Designing a minibinder against SufU

The target is SufU, an Fe-S cluster assembly sulfur transfer protein from Roseivirga: MNKALQSLYKEVILSRAKVPRYECKAPDLVPTVEAYNPLCGDKFYLYVSIEDGVFKELKFSGFGCSISKASTDVMCDALSHKTIQEGLLIIDTFLELIDDKSSVSPEQLTDSKELLAFAAARDFPERKTCANLGWEALRLHLQSL

The starting design is a 66-residue minibinder: RRRFRPEDAGFKSEREARRYARFLYNIFGDYAEAMARDEFGRRDSPEARERYAWFRDEIREYKAQQ

Backbone model:
């Protein structure tokens, strides 16, 4: 695994888990999406506001490890103010970034350092659910619209 | 009273789980045990304590070899 990717992974995980930008601590909102990991019991709620086909606001709450919290925070950041179609493309890009079966170099998939950091997860496909928990749940929700 | 086995946390084998414990140390250094507690030991239950202890012990053993 690339030492630059390892360093980036550490930096993104520690910063976003410590100071998440999109975490909501006022849980009286009704969640749009629920994301649950049965292996560890982690559970996130997503609060998604879409107006005229555009993500106006994304927030999350719940209970999860630093990896899943950081990944979900990065998701909210990446999708904010995107159209639903742009969002689905970003989600597909992220899911391929962490896919150990992809033959495409992570650097060819994205220029975003925050997304790129999660390519380190390719080395541990057993922990993929930690990284993709919110992304998969949101993808399924968007596809059902 | 079943003792924790890494397959209970979704790893294909003890070897793969050990590789992950070493990855945590190689990435996080002195924070690796905190990351393992965060990932495997957050719940207040015997199962979570045993799960965390397994990864903690593997991390400590690997650190001692460095």

Every structure and outcome here comes from computer prediction, with no laboratory measurement behind it.

At the site, the binder's first helix runs from the target's Q6, Y9, K10, I13 and L14 to its loop carrying F124, E126 and R127. The binder's opening loop and second helix also reach R127. That second helix and the loop after it meet the target's G41, D42 and F63 through S66. All substitutions are in the binder, and each mutant is made from the running best and compared with it.

1. We begin with R19S and F28G, which rank lower than the start. In the first helix, R19 lies against the target's F124, and F28 against its Y9, K10, I13 and L14. Serine and glycine only graze F124 and L14, respectively. Lost nonpolar contact is a likely cost, though we cannot apportion it.

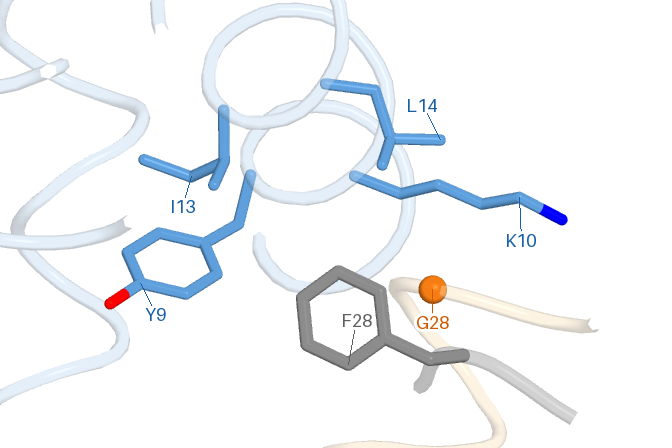
F28G beside the target's Y9, K10, I13 and L14, with the old side chain gray, the new one orange and target residues blue. The close-ups each come from a single predicted structure, whose polar contacts are dashed; only those that persist from model to model count as bonds in the text.

2. Y20R, also in the first helix, comes out far behind in the prediction. The tyrosine rests against the target's F124 and R127; with arginine, the binder cannot be placed reliably. Presumably an aromatic ring suits these neighbors better than a positive charge facing R127.

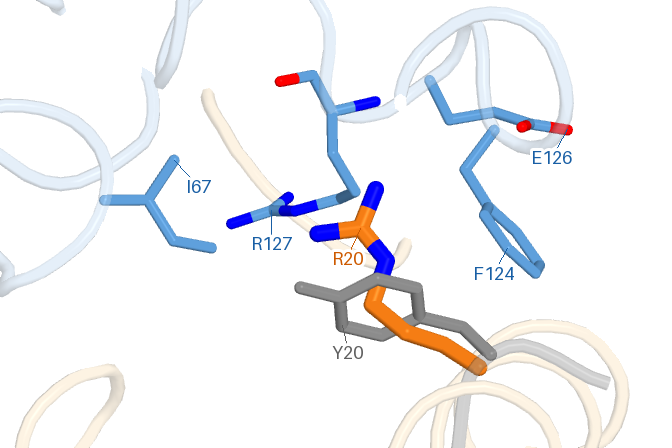
Y20R laid onto the earlier design's pose, near the target's I67, F124, E126 and R127.

3. D38E, in the second helix, ranks higher and becomes the running best. The aspartate hydrogen-bonds to the target's S66, while the longer glutamate only brushes C65 and S66, so local contacts do not explain the gain. Changes elsewhere may contribute: the binder's R19 forms a salt bridge with the target's E126, and its E16 settles against F124 and E126.

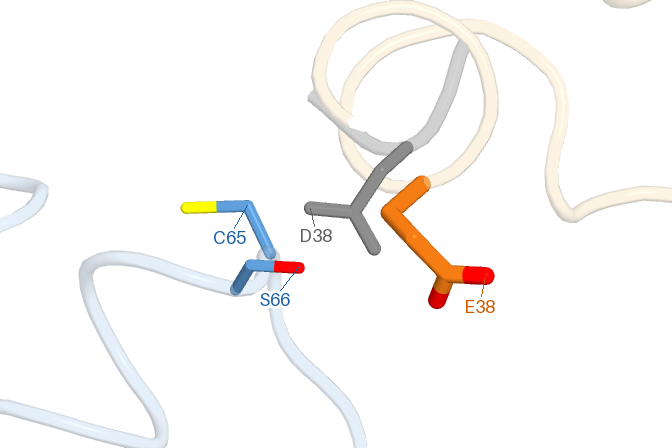
D38E beside the target's C65 and S66.

4. With E16K and F28Q, the mutant ranks far lower and has no dependable pose. Lysine might be expected to suit the target's E126 better than glutamate does, but glutamine puts a polar group where F28 covers the target's I13 and L14. Either substitution could be responsible.

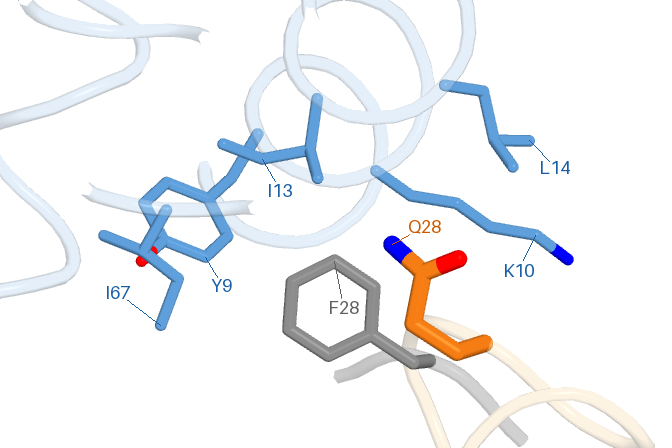
F28Q among the target's Y9, K10, I13, L14 and I67.

5. E38K and F40Q together fall far behind in the prediction. These second-helix positions have only light contact beforehand, E38 with the target's C65 and S66, F40 with its R127. The mutant's placement is uncertain, and we cannot separate the charge reversal from the loss of the ring.

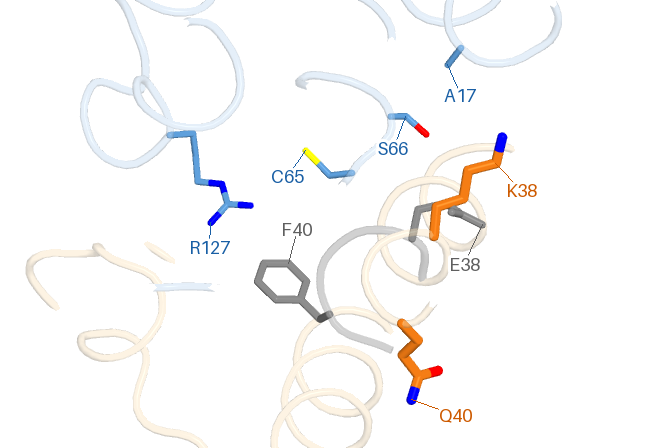
E38K and F40Q with the target's A17, C65, S66 and R127.

6. E16A, I27V and E38D rank about level with the running best, which stays. D38 recovers its hydrogen bonds to the target's S66. Meanwhile A16 pulls back from the target's F124 and E126, and V27 keeps Q6 and K10 but loses Y9. Gains and losses may cancel.

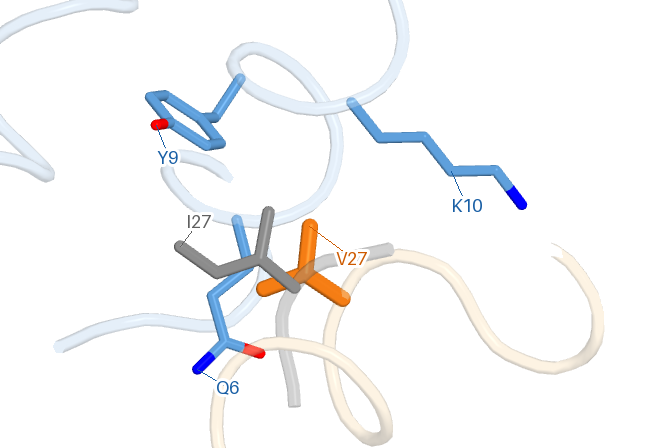
I27V beside the target's Q6, Y9 and K10.

7. F23I, in the first helix, leaves the ranking essentially unchanged and is not kept. Isoleucine holds on to the target's F124 but gives up D123, whose backbone now takes a hydrogen bond from the binder's R19. A branched aliphatic side chain appears to serve as well as a ring here.

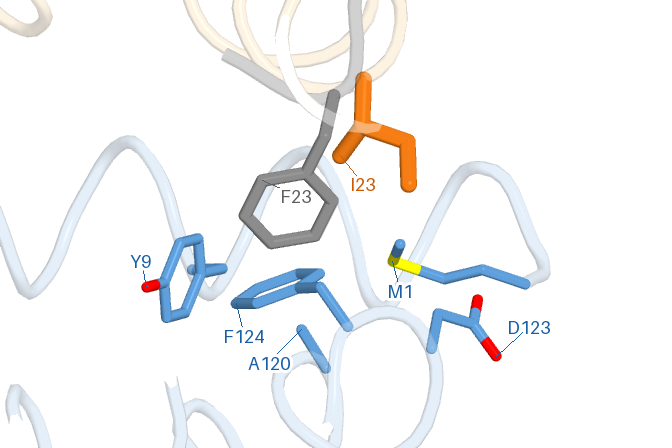
F23I among the target's M1, Y9, A120, D123 and F124.

8. N26D comes out behind in the prediction. Both asparagine and aspartate only skim the target's Q6 from the first helix, so direct contact offers little explanation. The added charge may act indirectly, since the salt bridge from the binder's R19 to the target's E126 disappears.

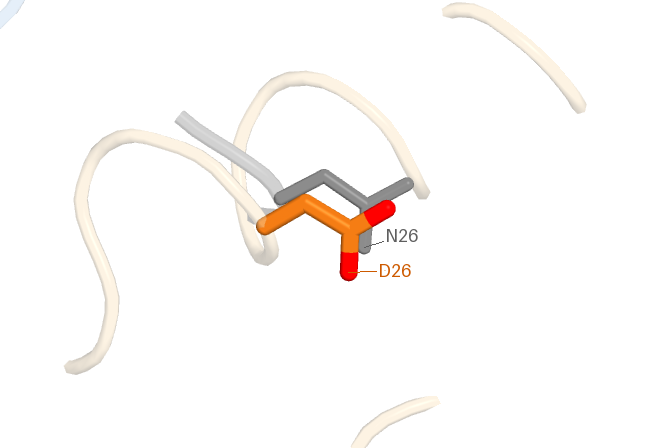
N26D, with no target residue close enough to be drawn.

9. E16A alone ranks lower. Alanine removes a negative charge near the target's E126, but also gives up close contact with F124 and E126, and the binder's R19 loses its salt bridge. In this background, those losses seem to outweigh any relief from repulsion.

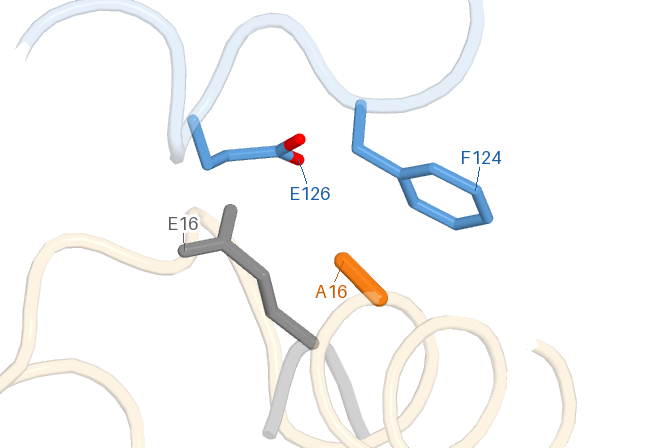
E16A beside the target's F124 and E126.

10. Next come F11Q and N26T, which rank far lower. F11, in the opening loop, lies against the target's R127, whereas glutamine scarcely reaches it. Position 26 stays marginal to the target's Q6. Losing a ring beside the arginine is a plausible cause, though it is not isolated.

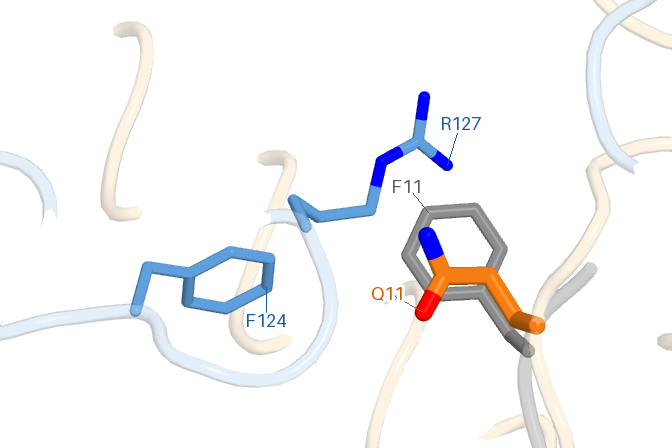
F11Q near the target's F124 and R127.

11. The prediction puts F11D, N26S and Y31E far behind. D11 makes a salt bridge with the target's R127, but the binder's A9 loses its backbone hydrogen bond to that residue. S26 loses touch with the target. In the second helix, E31 gives up the target's K10 and sets a charge against its nonpolar L14. A new salt bridge does not guarantee a better design.

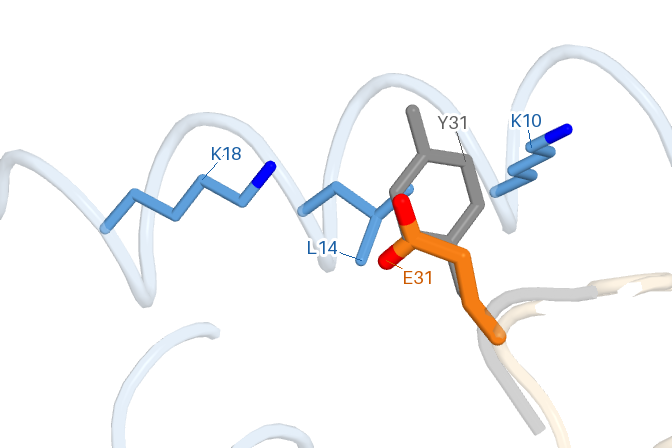
Y31E with the target's K10, L14 and K18.

12. F23I, I27V and E38D come out ahead in the prediction, and all three are carried forward. I23 contacts the target's D123 and F124, V27 reaches its M1, Q6, Y9 and K10, and D38 hydrogen-bonds to S66 again. The binder's R19 also bonds to the target's D123 backbone. Each substitution has appeared in a mutant that merely tied, so the benefit seems to lie in the combination.

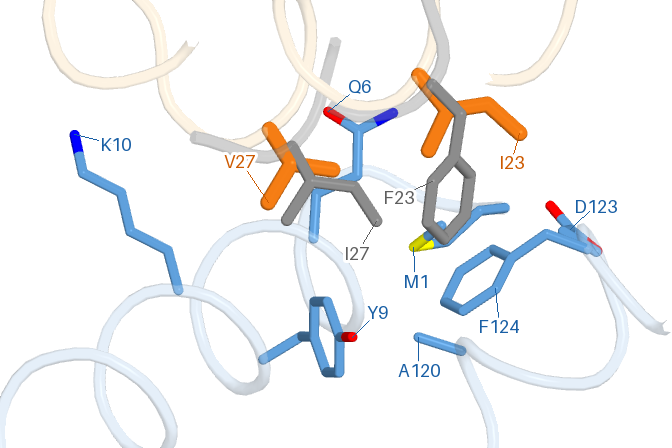
I27V and F23I with the target's M1, Q6, Y9, K10, D123 and F124.

13. F11H, K12Y and F40W rank far lower. The original residues flank the target's E126 and R127, and the mutant finds no trustworthy binding position. All the replacements are aromatic, which suggests that rings alone are not enough; size and polarity may matter too.

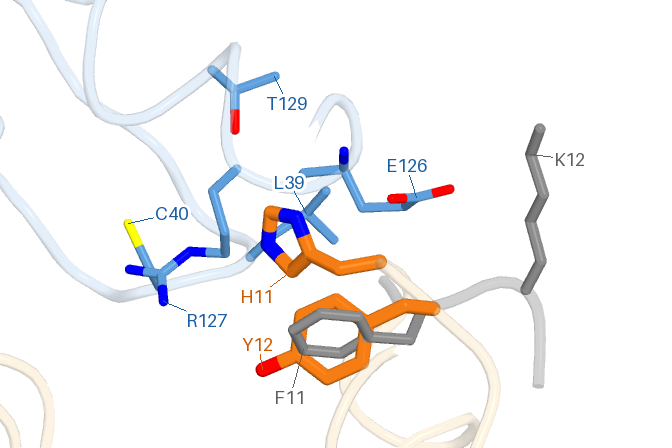
F11H and K12Y near the target's L39, C40, E126, R127 and T129.

14. K63R ranks about the same, and we keep the lysine. This third-helix position has no consistent contact with the target in either form, and the charge is preserved, so a neutral result makes sense.

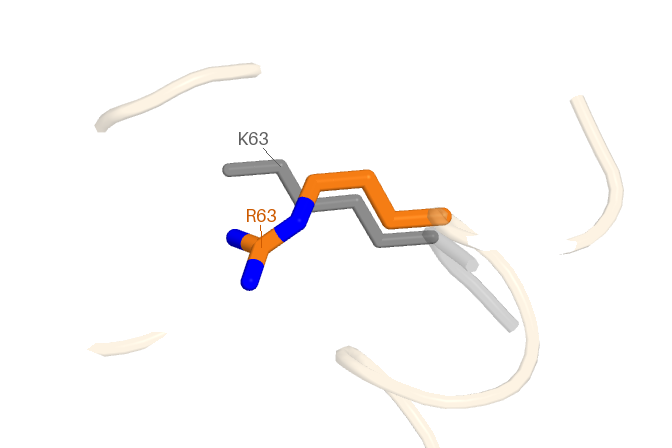
K63R, with no target residue near enough to show.

15. G10Y with M35T lands far behind in the prediction. G10, in the opening loop, grazes the target's L39 and E126; M35, in the second helix, grazes its I13, L14, S66 and I67. The mutant's pose is unreliable. Tyrosine may crowd the loop, or threonine may weaken the helix and its nonpolar contacts.

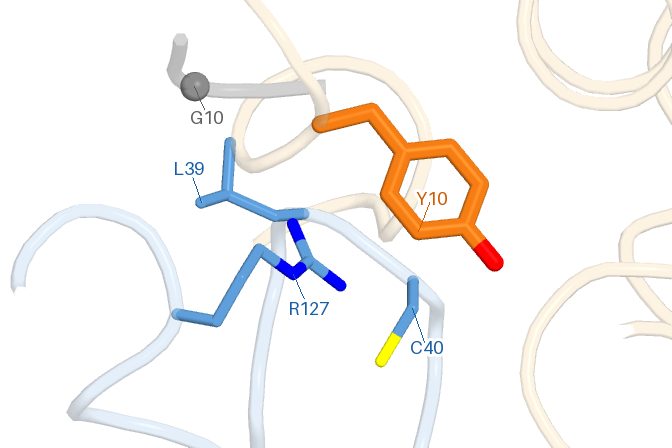
G10Y laid onto the earlier design's pose, near the target's L39, C40 and R127.

16. E16A and Y31L rank higher, giving a new running best. A16 removes the like charge beside the target's E126, and L31 keeps a light, nonpolar touch on its L14. E16A alone ranked lower earlier, but E16's contact with F124 and R19's salt bridge are already gone here, so there may be less to lose. Leucine could equally account for the gain.

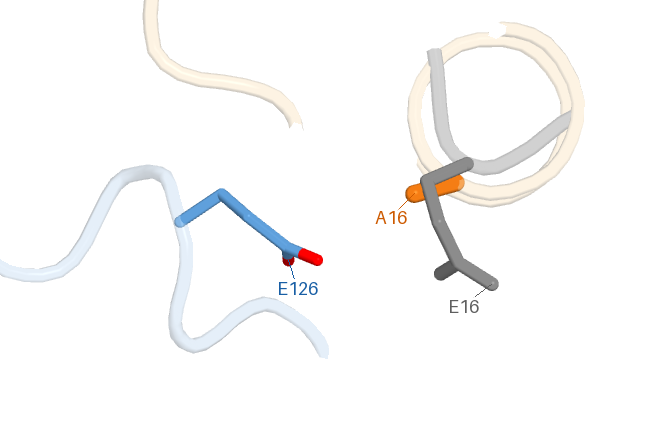
E16A beside the target's E126.

17. F11Y and K12T come out behind in the prediction. Tyrosine keeps the contacts with the target's E126 and R127, and position 12 still just brushes E126. Farther off, the binder's R43 leaves the target's F63. The local contacts give no clear reason for the drop.

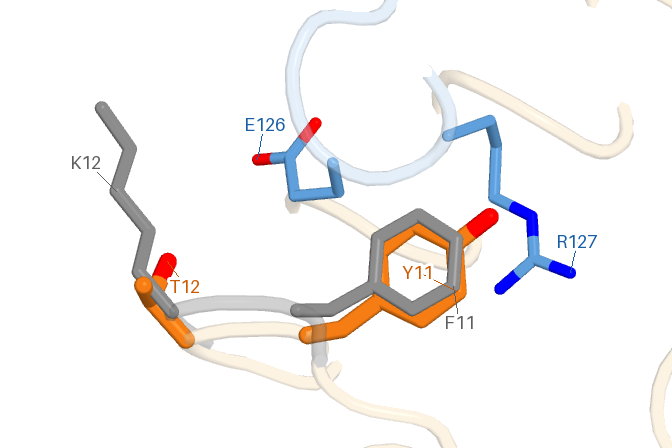
F11Y and K12T with the target's E126 and R127.

18. The mutant with D8E, F11S and R19N ranks lower. N19 preserves the hydrogen bond to the target's D123 backbone. However, E8 loses a faint contact with the target's L39, and S11 reaches neither E126 nor R127. The missing ring is again a suspect, though it does not change alone.

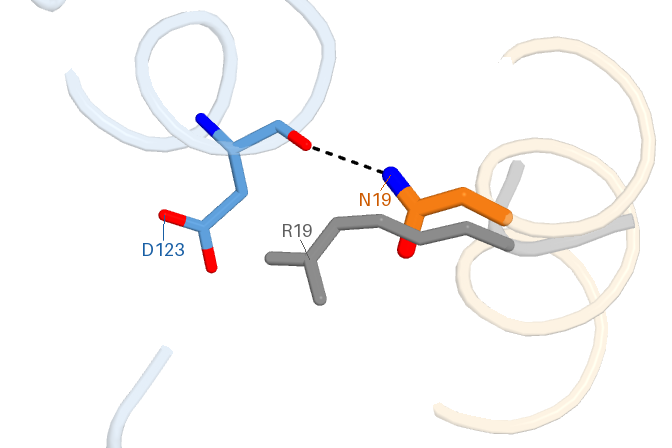
R19N beside the target's D123.

19. F40E ranks far lower. F40 lies against the target's R127, and although glutamate could in principle pair with arginine, the binder no longer docks convincingly. This single substitution suggests that phenylalanine's flat, nonpolar ring matters more here than an opposite charge.

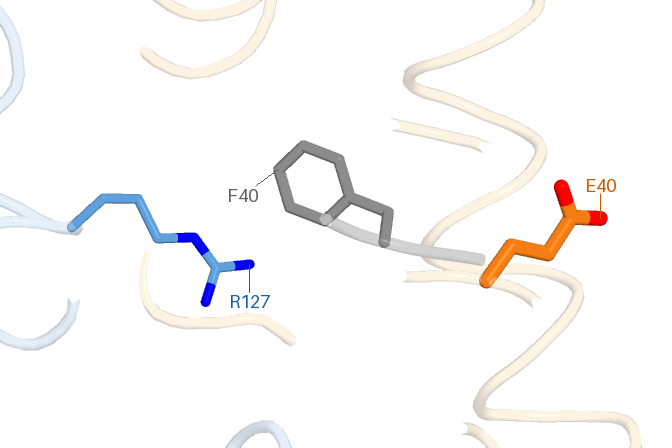
F40E beside the target's R127.

The overall best is mutant 16, which differs from the start by E16A, F23I, I27V and Y31L. It ranks far higher than the start, and its interface is predicted with confidence: RRRFRPEDAGFKSERAARRYARILYNVFGDLAEAMARDEFGRRDSPEARERYAWFRDEIREYKAQQ

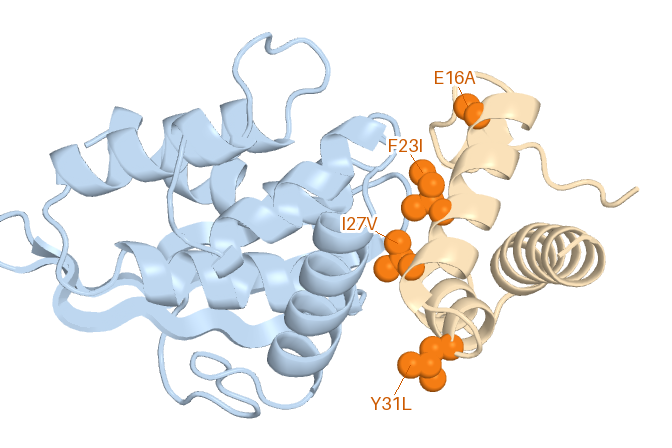
The final complex, with the target pale blue, the binder pale orange and side chains that differ from the start as orange spheres.

So what does this target want? The predictions favor surrounding its R127 with the binder's F11, Y20 and F40, supported by a salt bridge from E39 and a backbone hydrogen bond from A9. Single substitutions back the rings at 20 and 40. Every mutant that alters F11 also ranks lower, but always with other changes present.

Along the first helix, they favor nonpolar side chains: I23 against the target's D123 and F124, V27 against its Q6, Y9 and K10, and a large ring at 28 over I13 and L14. A16 and L31 help as a pair in this setting.

Polar contacts complete the modelled interface. The binder's R19 bonds to the target's D123 backbone, and its D38 to S66, although glutamate at 38 ranks higher in the starting background. The binder's R42 pairs with the target's D42, and its R43 bonds to the G41 backbone; neither arginine is varied here.

The predictions argue against trading the rings at 20 and 40 for charges, against aspartate at 26 and, more tentatively, against small or polar residues at 11 and 28. They also favor testing substitutions in combination, since the same one can fare differently as its neighbors change.